The target was a bacterial restriction system protein containing an Mrr-like N-terminal domain: MATKGDLVDWVVEALKAAGGAGTLLYVAKYIWEHHEKELRSTDLFYTWQYDMRWAATELRKRGTMVPAETDRRGKWTLK

The starting binder was an antibody Fv, numbered sequentially along each chain: VH: QVQLVQSGAEVKKPGASVKVSCKAFGYTFLDYIMHWVRQAPGQGLEWVGWIITVPGTTNYAQKFQGRVTMTRDTSISTAYMELSRLRSDDTAVYYCARLYGPPLGLDIWGQGTMVTVSS VL: DIQMTQSPSSVSASVGDRVTIACRASESIDDDLNWYQQRPGKAPQLLIYAADNLHSGVPSRFSGSGSGTDFTLTINSLQPEDFATYYCQQESYRSSTFGGGTKLEIK

Predicted starting complex, target first:
């Protein structure tokens, strides 16, 4: 069963597919296109876009993504 | 500059509805979640809910379920909060405030909209 | 529902004092806790996010600590502009709850 923790992995997946950086919209579209069935099967269907942003913050805390204050470029970016 | 500009003060009778607007300037509206927070005179802050600007998904505090509706118009970077069946204890300043993503906090707030409900 | 309890509800202090404000969550919220300052007649302003991260432009005399259920805001060497009301806010569980506030008054 998909949980909000899976969004941590899916954000990384989306960013890797984009060569290490992508816009929030790109990440959202990627996750929907690749994980729609999982999203539809749980309460994530109603919350996943909030949880996606939470997952990005988690990745920043871990040092997997660059800090939020670099969002002048408008891209979520893997370190 | 980055700012949120809210609609003007409202005076309403009990049973009426109010719709407050919040226009965003100087940043990419679609990247942020918009929160609404109210503060009754002399009281603390009370969370009303949030809206994710794309695709428009909402979450409301339990006490407002069934009375509040949050919407947005992405073409004019504007969020809205409508509260129905107003009563005197809805008298408060209503703030919009943006969130990039939890738990980064509400970094920019609107100036507040006073809504007075009096009979 | 997560309840956020702030203490004290008010505190009197002098310029130059060190003040500590506490916030307790009714269940664990990890480090998903933010602090705001509100001056009279003004909108709140973000001070600290994620328990201990200073928001851009906030003076270094402000600091936060804690995780789980117990959190602290500390103001070292109070300045005249620091006399305001302070709120904690949880951002866990896809919702938000504010503490009741702590009013910091000049002695």
């Amino acid at each position: 069963m998909a949980t909000k923790g899976d969004l941590v992995d899916w954000v990384v997946e989306a960013l890797k597919a984009a060569g290490g950086a992508g816009t929030l919209l790109y990440v959202a579209k990627y996750i929907w296109e690749h994980h729609e069935k999982e999203l539809r099967s749980t309460d994530l269907f109603y919350t996943w876009q909030y949880d996606m942003r939470w997952a990005a913050t988690e990745l920043r805390k871990r040092g997997t993504m660059v800090p939020a204050e670099t969002d002048r470029r408008g891209k979520w970016t893997l370190k | 500059q980055v700012q949120l500009v809210q609609s003007g003060a409202e005076v309403k009778k009990p049973g009426a509805s109010v719709k407050v607007s919040c226009k965003a300037f100087g940043y990419t509206f679609l990247d942020y979640i918009m929160h609404w927070v109210r503060q009754a005179p002399g009281q603390g802050l009370e969370w009303v809910g949030w809206i994710i600007t794309v695709p428009g998904t909402t979450n409301y505090a339990q006490k407002f379920q069934g009375r509040v509706t949050m919407t947005r118009d992405t073409s004019i970077s504007t969020a809205y909060m409508e509260l129905s069946r107003l009563r005197s204890d809805d008298t408060a300043v209503y703030y919009c405030a943006r969130l990039y993503g939890p738990p980064l906090g509400l970094d920019i707030w609107g100036q507040g909209t006073m809504v007075t409900v009096s009979s | 529902d997560i309840q956020m309890t702030q203490s004290p509800s008010s505190v009197s202090a002098s310029v130059g004092d060190r003040v500590t404000i506490a916030c307790r969550a009714s269940e664990s919220i990890d480090d998903d806790l933010n602090w705001y300052q509100q001056r009279p007649g003004k909108a709140p302003q973000l001070l600290i996010y994620a328990a201990d991260n200073l928001h851009s432009g906030v003076p270094s005399r402000f600091s936060g600590s804690g995780s789980g259920t117990d959190f602290t805001l500390t103001i070292n060497s109070l300045q005249p502009e620091d006399f305001a009301t302070y709120y904690c806010q949880q951002e866990s569980y896809r919702s938000s709850t504010f503490g009741g506030g702590t009013k910091l008054e000049i002695k």

The site was mostly helical, centred on target Y50, R53, W54 and T57. Heavy-chain I33, W50, I52 and P102 gathered around target Y50, while light-chain D31 and R94 formed salt bridges with target K61 and D51, respectively. All structures and outcomes here were predicted rather than measured, and real binding may differ.

Step 1 changed light-chain R to G at position 94, and predicted binding was essentially unchanged. In CDR-L3, the arginine had contacted target T47 and Y50 and paired with D51; glycine only grazed Y50 and D51. New bonds from light-chain D32 to target K4 and W54 may have compensated. The starting Fv remained the working design.

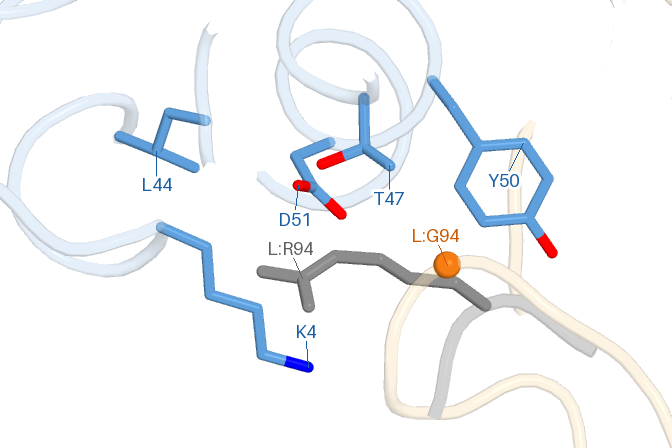
Light-chain R to G at position 94, with the old side chain gray, the new orange, and target residues including T47, Y50 and D51 blue. The close-ups each come from a single predicted structure, whose polar contacts are dashed; the text goes by what most predictions agree on, which may be fewer bonds.

Step 2 combined heavy-chain I to Y at position 33, I to T at 52 and P to W at 102 with light-chain R to Y at 94. Predicted binding was much weaker. All four original residues had lain against target Y50, and the variant could not be placed reliably. Reshaping so much of that packing may have been the cause, but no single mutation could be blamed.

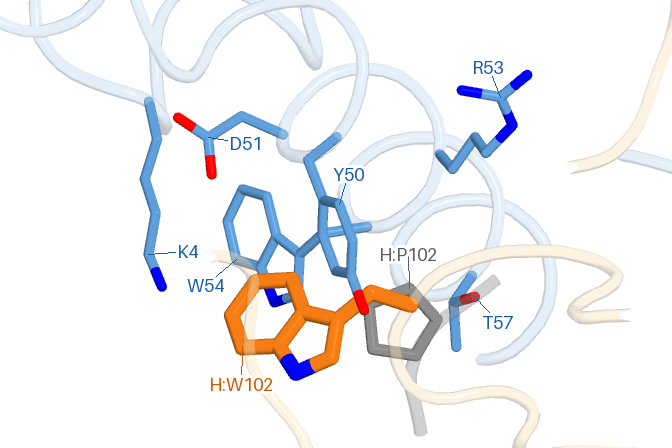
Heavy-chain P to W at position 102, beside target Y50, R53, W54 and T57.

Step 3 made heavy-chain D to E at position 31, I to N at 52 and L to I at 104, plus light-chain S to G at 95. It scored far below the working design. Heavy-chain I52 had packed against target Q49 and Y50, and heavy-chain L104 against target T57; the other two were peripheral. Lost hydrophobic packing was plausible, though no dependable complex emerged to show it.

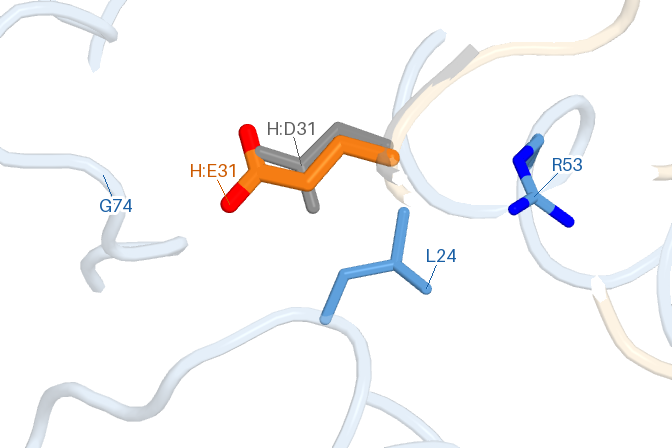
Heavy-chain D to E at position 31, overlaid on the earlier pose near target L24, R53 and G74.

Step 4, heavy-chain T to Y at position 57, was expected to hurt binding. This CDR-H2 threonine had only brushed target Y46, and the variant's placement was uncertain, so the contacts did not explain the loss.

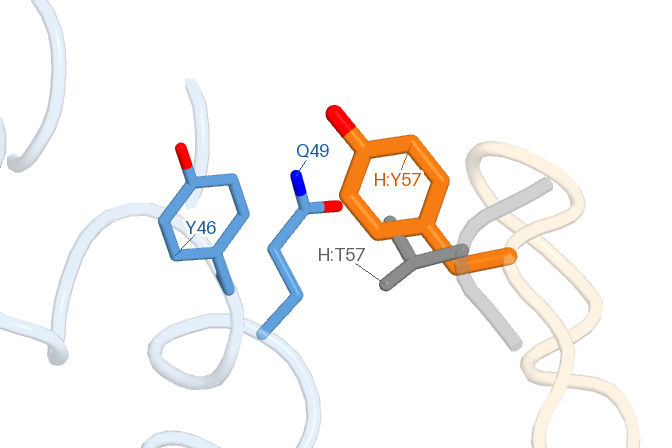
Heavy-chain T to Y at position 57, with target Y46 and Q49.

In step 5, light-chain D to K at position 31 reduced predicted binding. The CDR-L1 aspartate had formed a salt bridge with target K61. The new arrangement was unresolved, but the charge reversal probably replaced attraction with repulsion.

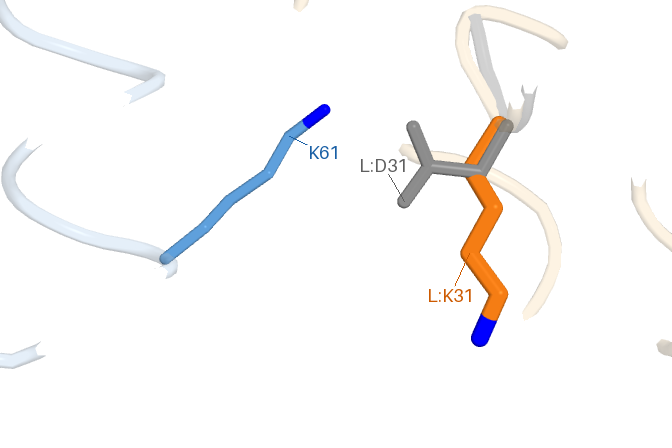
Light-chain D to K at position 31, superimposed on the earlier pose beside target K61.

Step 6 changed heavy-chain P to L at position 55, giving what was expected to be a much weaker binder. The proline had rested against target Q49, and the variant had no clear binding mode. Leucine may have been too bulky for this part of CDR-H2.

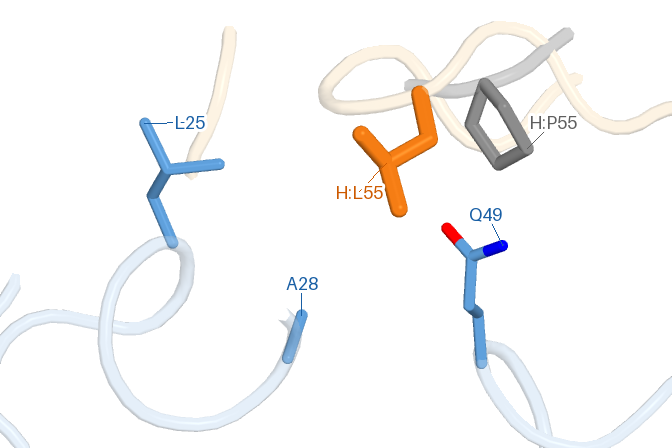
Heavy-chain P to L at position 55, near target L25, A28 and Q49.

Step 7 joined heavy-chain L to W at position 30, T to I at 57 and L to F at 104 with light-chain R to P at 94. Predicted binding fell sharply. The original heavy-chain residues had skimmed target R53, skimmed Y46 and packed against T57, respectively, while the arginine had paired with target D51. Added bulk or a proline-constrained loop could have interfered, but no trustworthy structure distinguished these explanations.

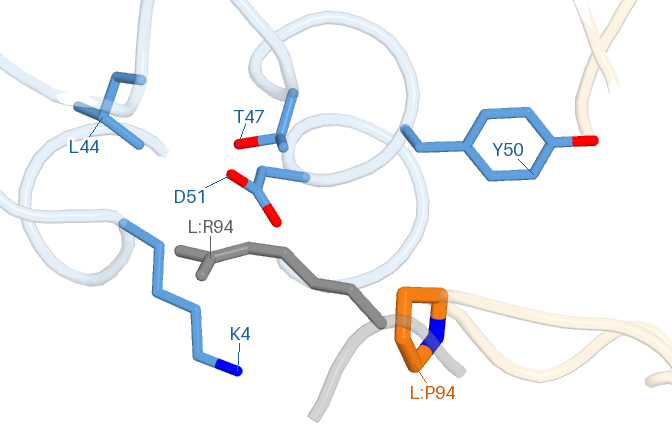
Light-chain R to P at position 94, facing target T47, Y50 and D51.

Step 8 introduced heavy-chain I to R at position 33, P to A at 103 and L to I at 104, with light-chain Y to F at 49. The set scored far below the working design. Heavy-chain P103 and L104 had covered target T57, whereas the light-chain tyrosine had no consistent partner. Putting a charge where heavy-chain I33 had met target Y50 and R53 was possibly repulsive, although the variant's orientation was uncertain.

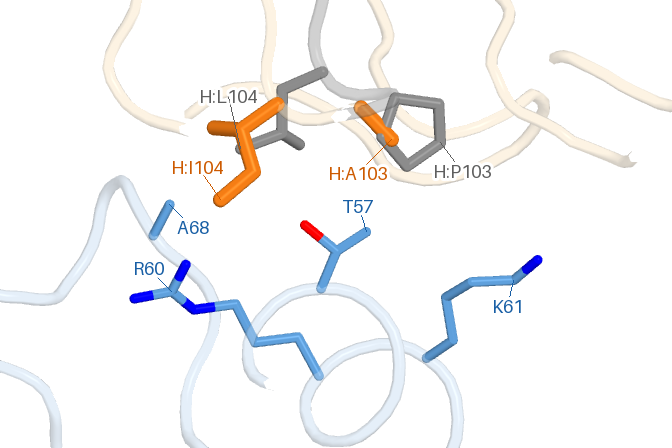
Heavy-chain P to A at position 103 and L to I at 104, with target T57, R60, K61 and A68.

With light-chain E to W at position 91, step 9 greatly reduced predicted binding. The CDR-L3 glutamate had made only marginal contact with target Y50, and no convincing complex formed with tryptophan. The contacts left so large a loss unexplained.

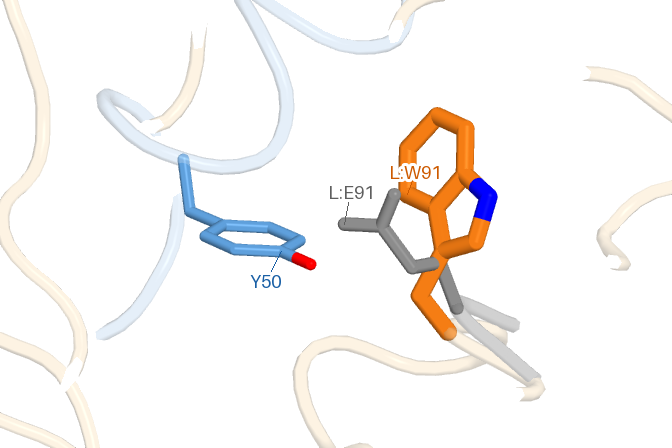
Light-chain E to W at position 91, laid over the earlier pose beside target Y50.

Step 10 combined heavy-chain I to F at position 33, I to N at 52 and L to I at 99 with light-chain R to Y at 94. It was expected to hurt considerably. Each original residue had touched target Y50, heavy-chain L99 only lightly. The variant could not be positioned with confidence, again suggesting that this cluster resisted wholesale change.

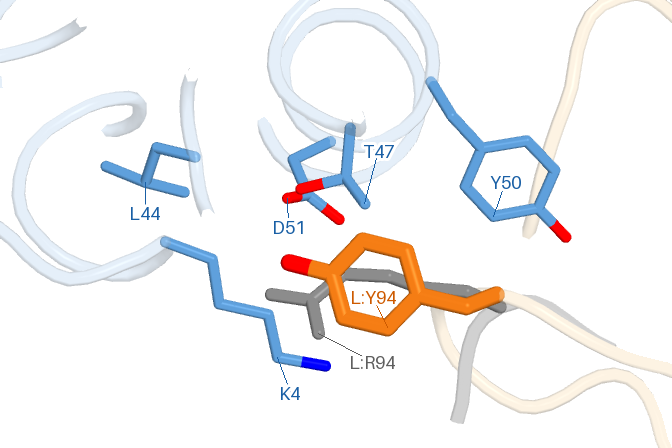
Light-chain R to Y at position 94, overlaid on the earlier pose near target T47, Y50 and D51.

Step 11 changed heavy-chain Y to L at position 100, and predicted binding was weaker. This CDR-H3 tyrosine had packed against target A68 and hydrogen-bonded to W76. Leucine's contacts were unclear, but it may have lacked the reach or polar group of the aromatic side chain. The working design was still the starting Fv.

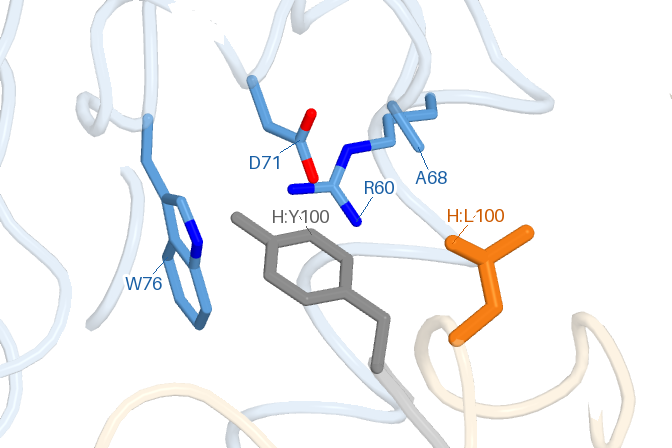
Heavy-chain Y to L at position 100, superimposed on the earlier pose near target A68 and W76.

Step 12, heavy-chain G to E at position 101, greatly improved predicted binding. Glycine had scarcely reached target R53 and T57. Glutamate packed against target R53, hydrogen-bonded to T57 and W76, and formed a salt bridge with R60. Meanwhile, heavy-chain Y100 moved its hydrogen bond from target W76 to the G74 backbone. The carboxylate apparently filled an underused spot offering both a positive charge and hydrogen-bond donors. This became the working design.

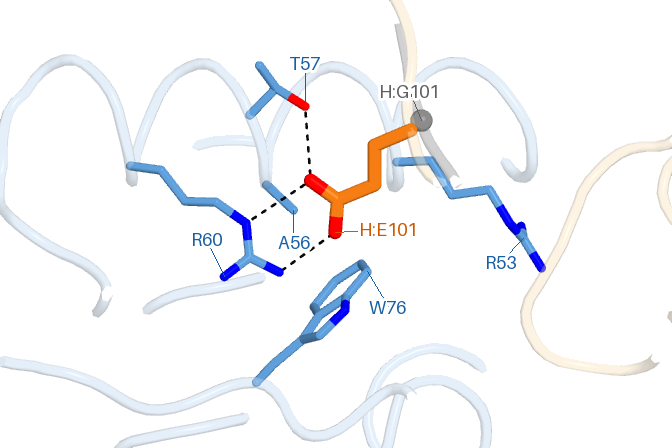
Heavy-chain G to E at position 101, among target R53, T57, R60 and W76.

Step 13 made four heavy-chain mutations: P to S at position 55, T to D at 57, Y to W at 100 and P to G at 103. Predicted binding was stronger. The serine kept contact with target Q49, the aspartate grazed Y46 and Q49, and the tryptophan packed against G74 in place of a hydrogen bond. The glycine gave up contact with target T57.

Nearby, heavy-chain L104 shifted from target T57 to A68, heavy-chain E101 traded packing against target R53 for a bond to the T57 backbone, and light-chain Y49 gained a hydrogen bond to target E69. A more flexible CDR-H3 may have settled differently, but no mutation was isolated. All four were carried forward.

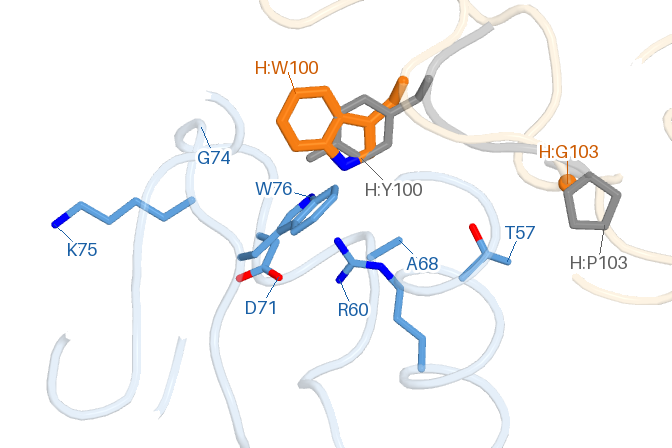
Heavy-chain Y to W at position 100 and P to G at 103, with target T57, A68, G74 and W76.

Step 14 tested light-chain R to Y at position 94 alone, and it scored about level with the working design. Tyrosine preserved packing against target T47 and Y50 and replaced the D51 salt bridge with a hydrogen bond and packing, apparently an even exchange. It was not kept.

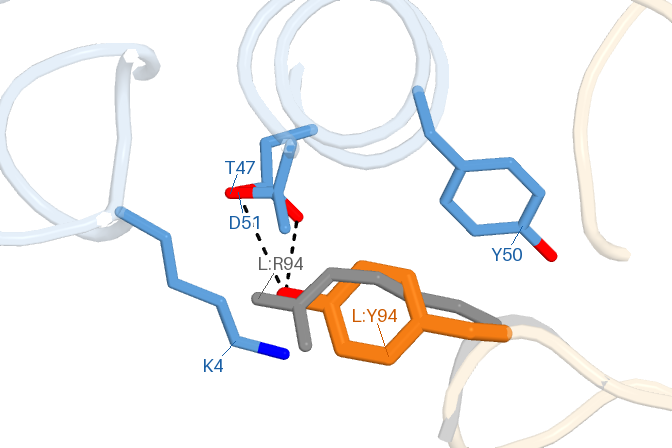
Light-chain R to Y at position 94, beside target K4, T47, Y50 and D51.

In step 15, heavy-chain D to E at position 31 left predicted binding about the same. The longer CDR-H1 side chain reached target L24 and L25, packing against them and bonding to their backbone. However, heavy-chain I33 lost its packing with target Y50, and light-chain R94 its salt bridge, perhaps cancelling the gains. The mutation was set aside.

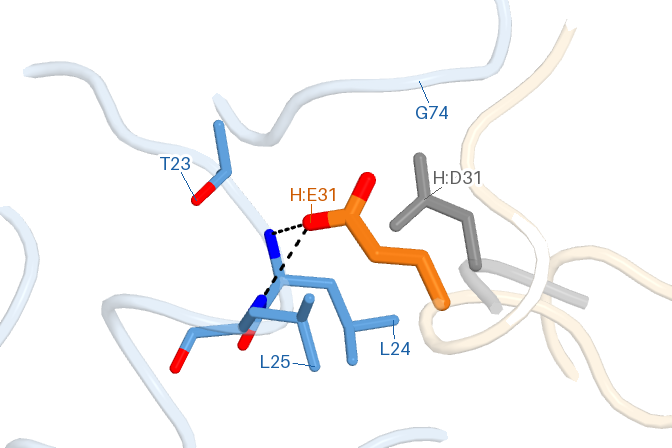
Heavy-chain D to E at position 31, near target T23, L24, L25 and G74.

Step 16 paired heavy-chain I to W at position 52 and E to D at 101 with light-chain Y to F at 49 and R to H at 94. The result was expected to be a far weaker binder, and its geometry was unreliable. The shorter aspartate may have fallen short of target R60 and W76, and phenylalanine lacked the hydroxyl that had bonded to target E69. The other mutations altered neighbours of target Y50, so the cause remained open, and none was retained.

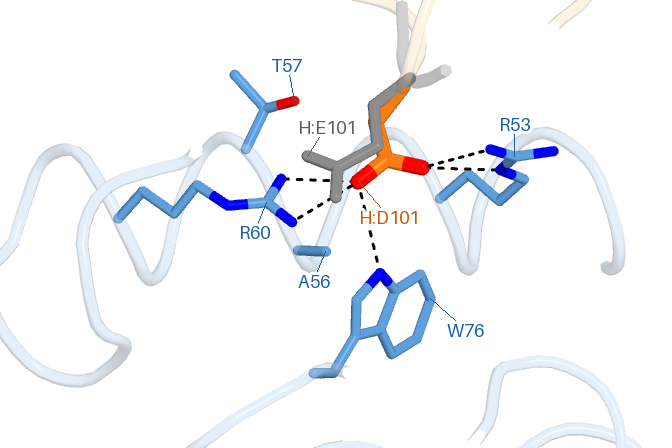
Heavy-chain E to D at position 101, with target T57, R60 and W76.

The best design overall came from step 13 and included the mutation from step 12, with predicted binding far stronger than at the start: VH: QVQLVQSGAEVKKPGASVKVSCKAFGYTFLDYIMHWVRQAPGQGLEWVGWIITVSGDTNYAQKFQGRVTMTRDTSISTAYMELSRLRSDDTAVYYCARLWEPGLGLDIWGQGTMVTVSS VL: DIQMTQSPSSVSASVGDRVTIACRASESIDDDLNWYQQRPGKAPQLLIYAADNLHSGVPSRFSGSGSGTDFTLTINSLQPEDFATYYCQQESYRSSTFGGGTKLEIK

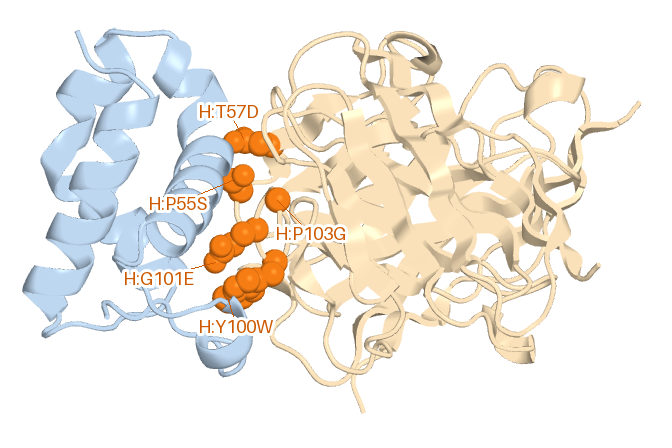
The whole final complex, with the target pale blue, the binder pale orange and side chains differing from the start as orange spheres.

The predictions most clearly favored glutamate at heavy-chain position 101, an acid long enough to engage target R60, T57 and W76 together. They also favored keeping hydrophobic heavy-chain I33, W50, I52 and P102 around target Y50, and an acid at light-chain position 31 facing target K61. The best combination had a large aromatic at heavy-chain position 100, small residues at 55 and 103, and light-chain Y49 bonded to target E69. Light-chain position 94 was more forgiving, accepting glycine or tyrosine without predicted gain.

The predictions argued against lysine opposite target K61, leucine at heavy-chain position 55 or 100, bulky aromatics at heavy-chain 57 or light-chain 91, and replacing several residues around target Y50 at once.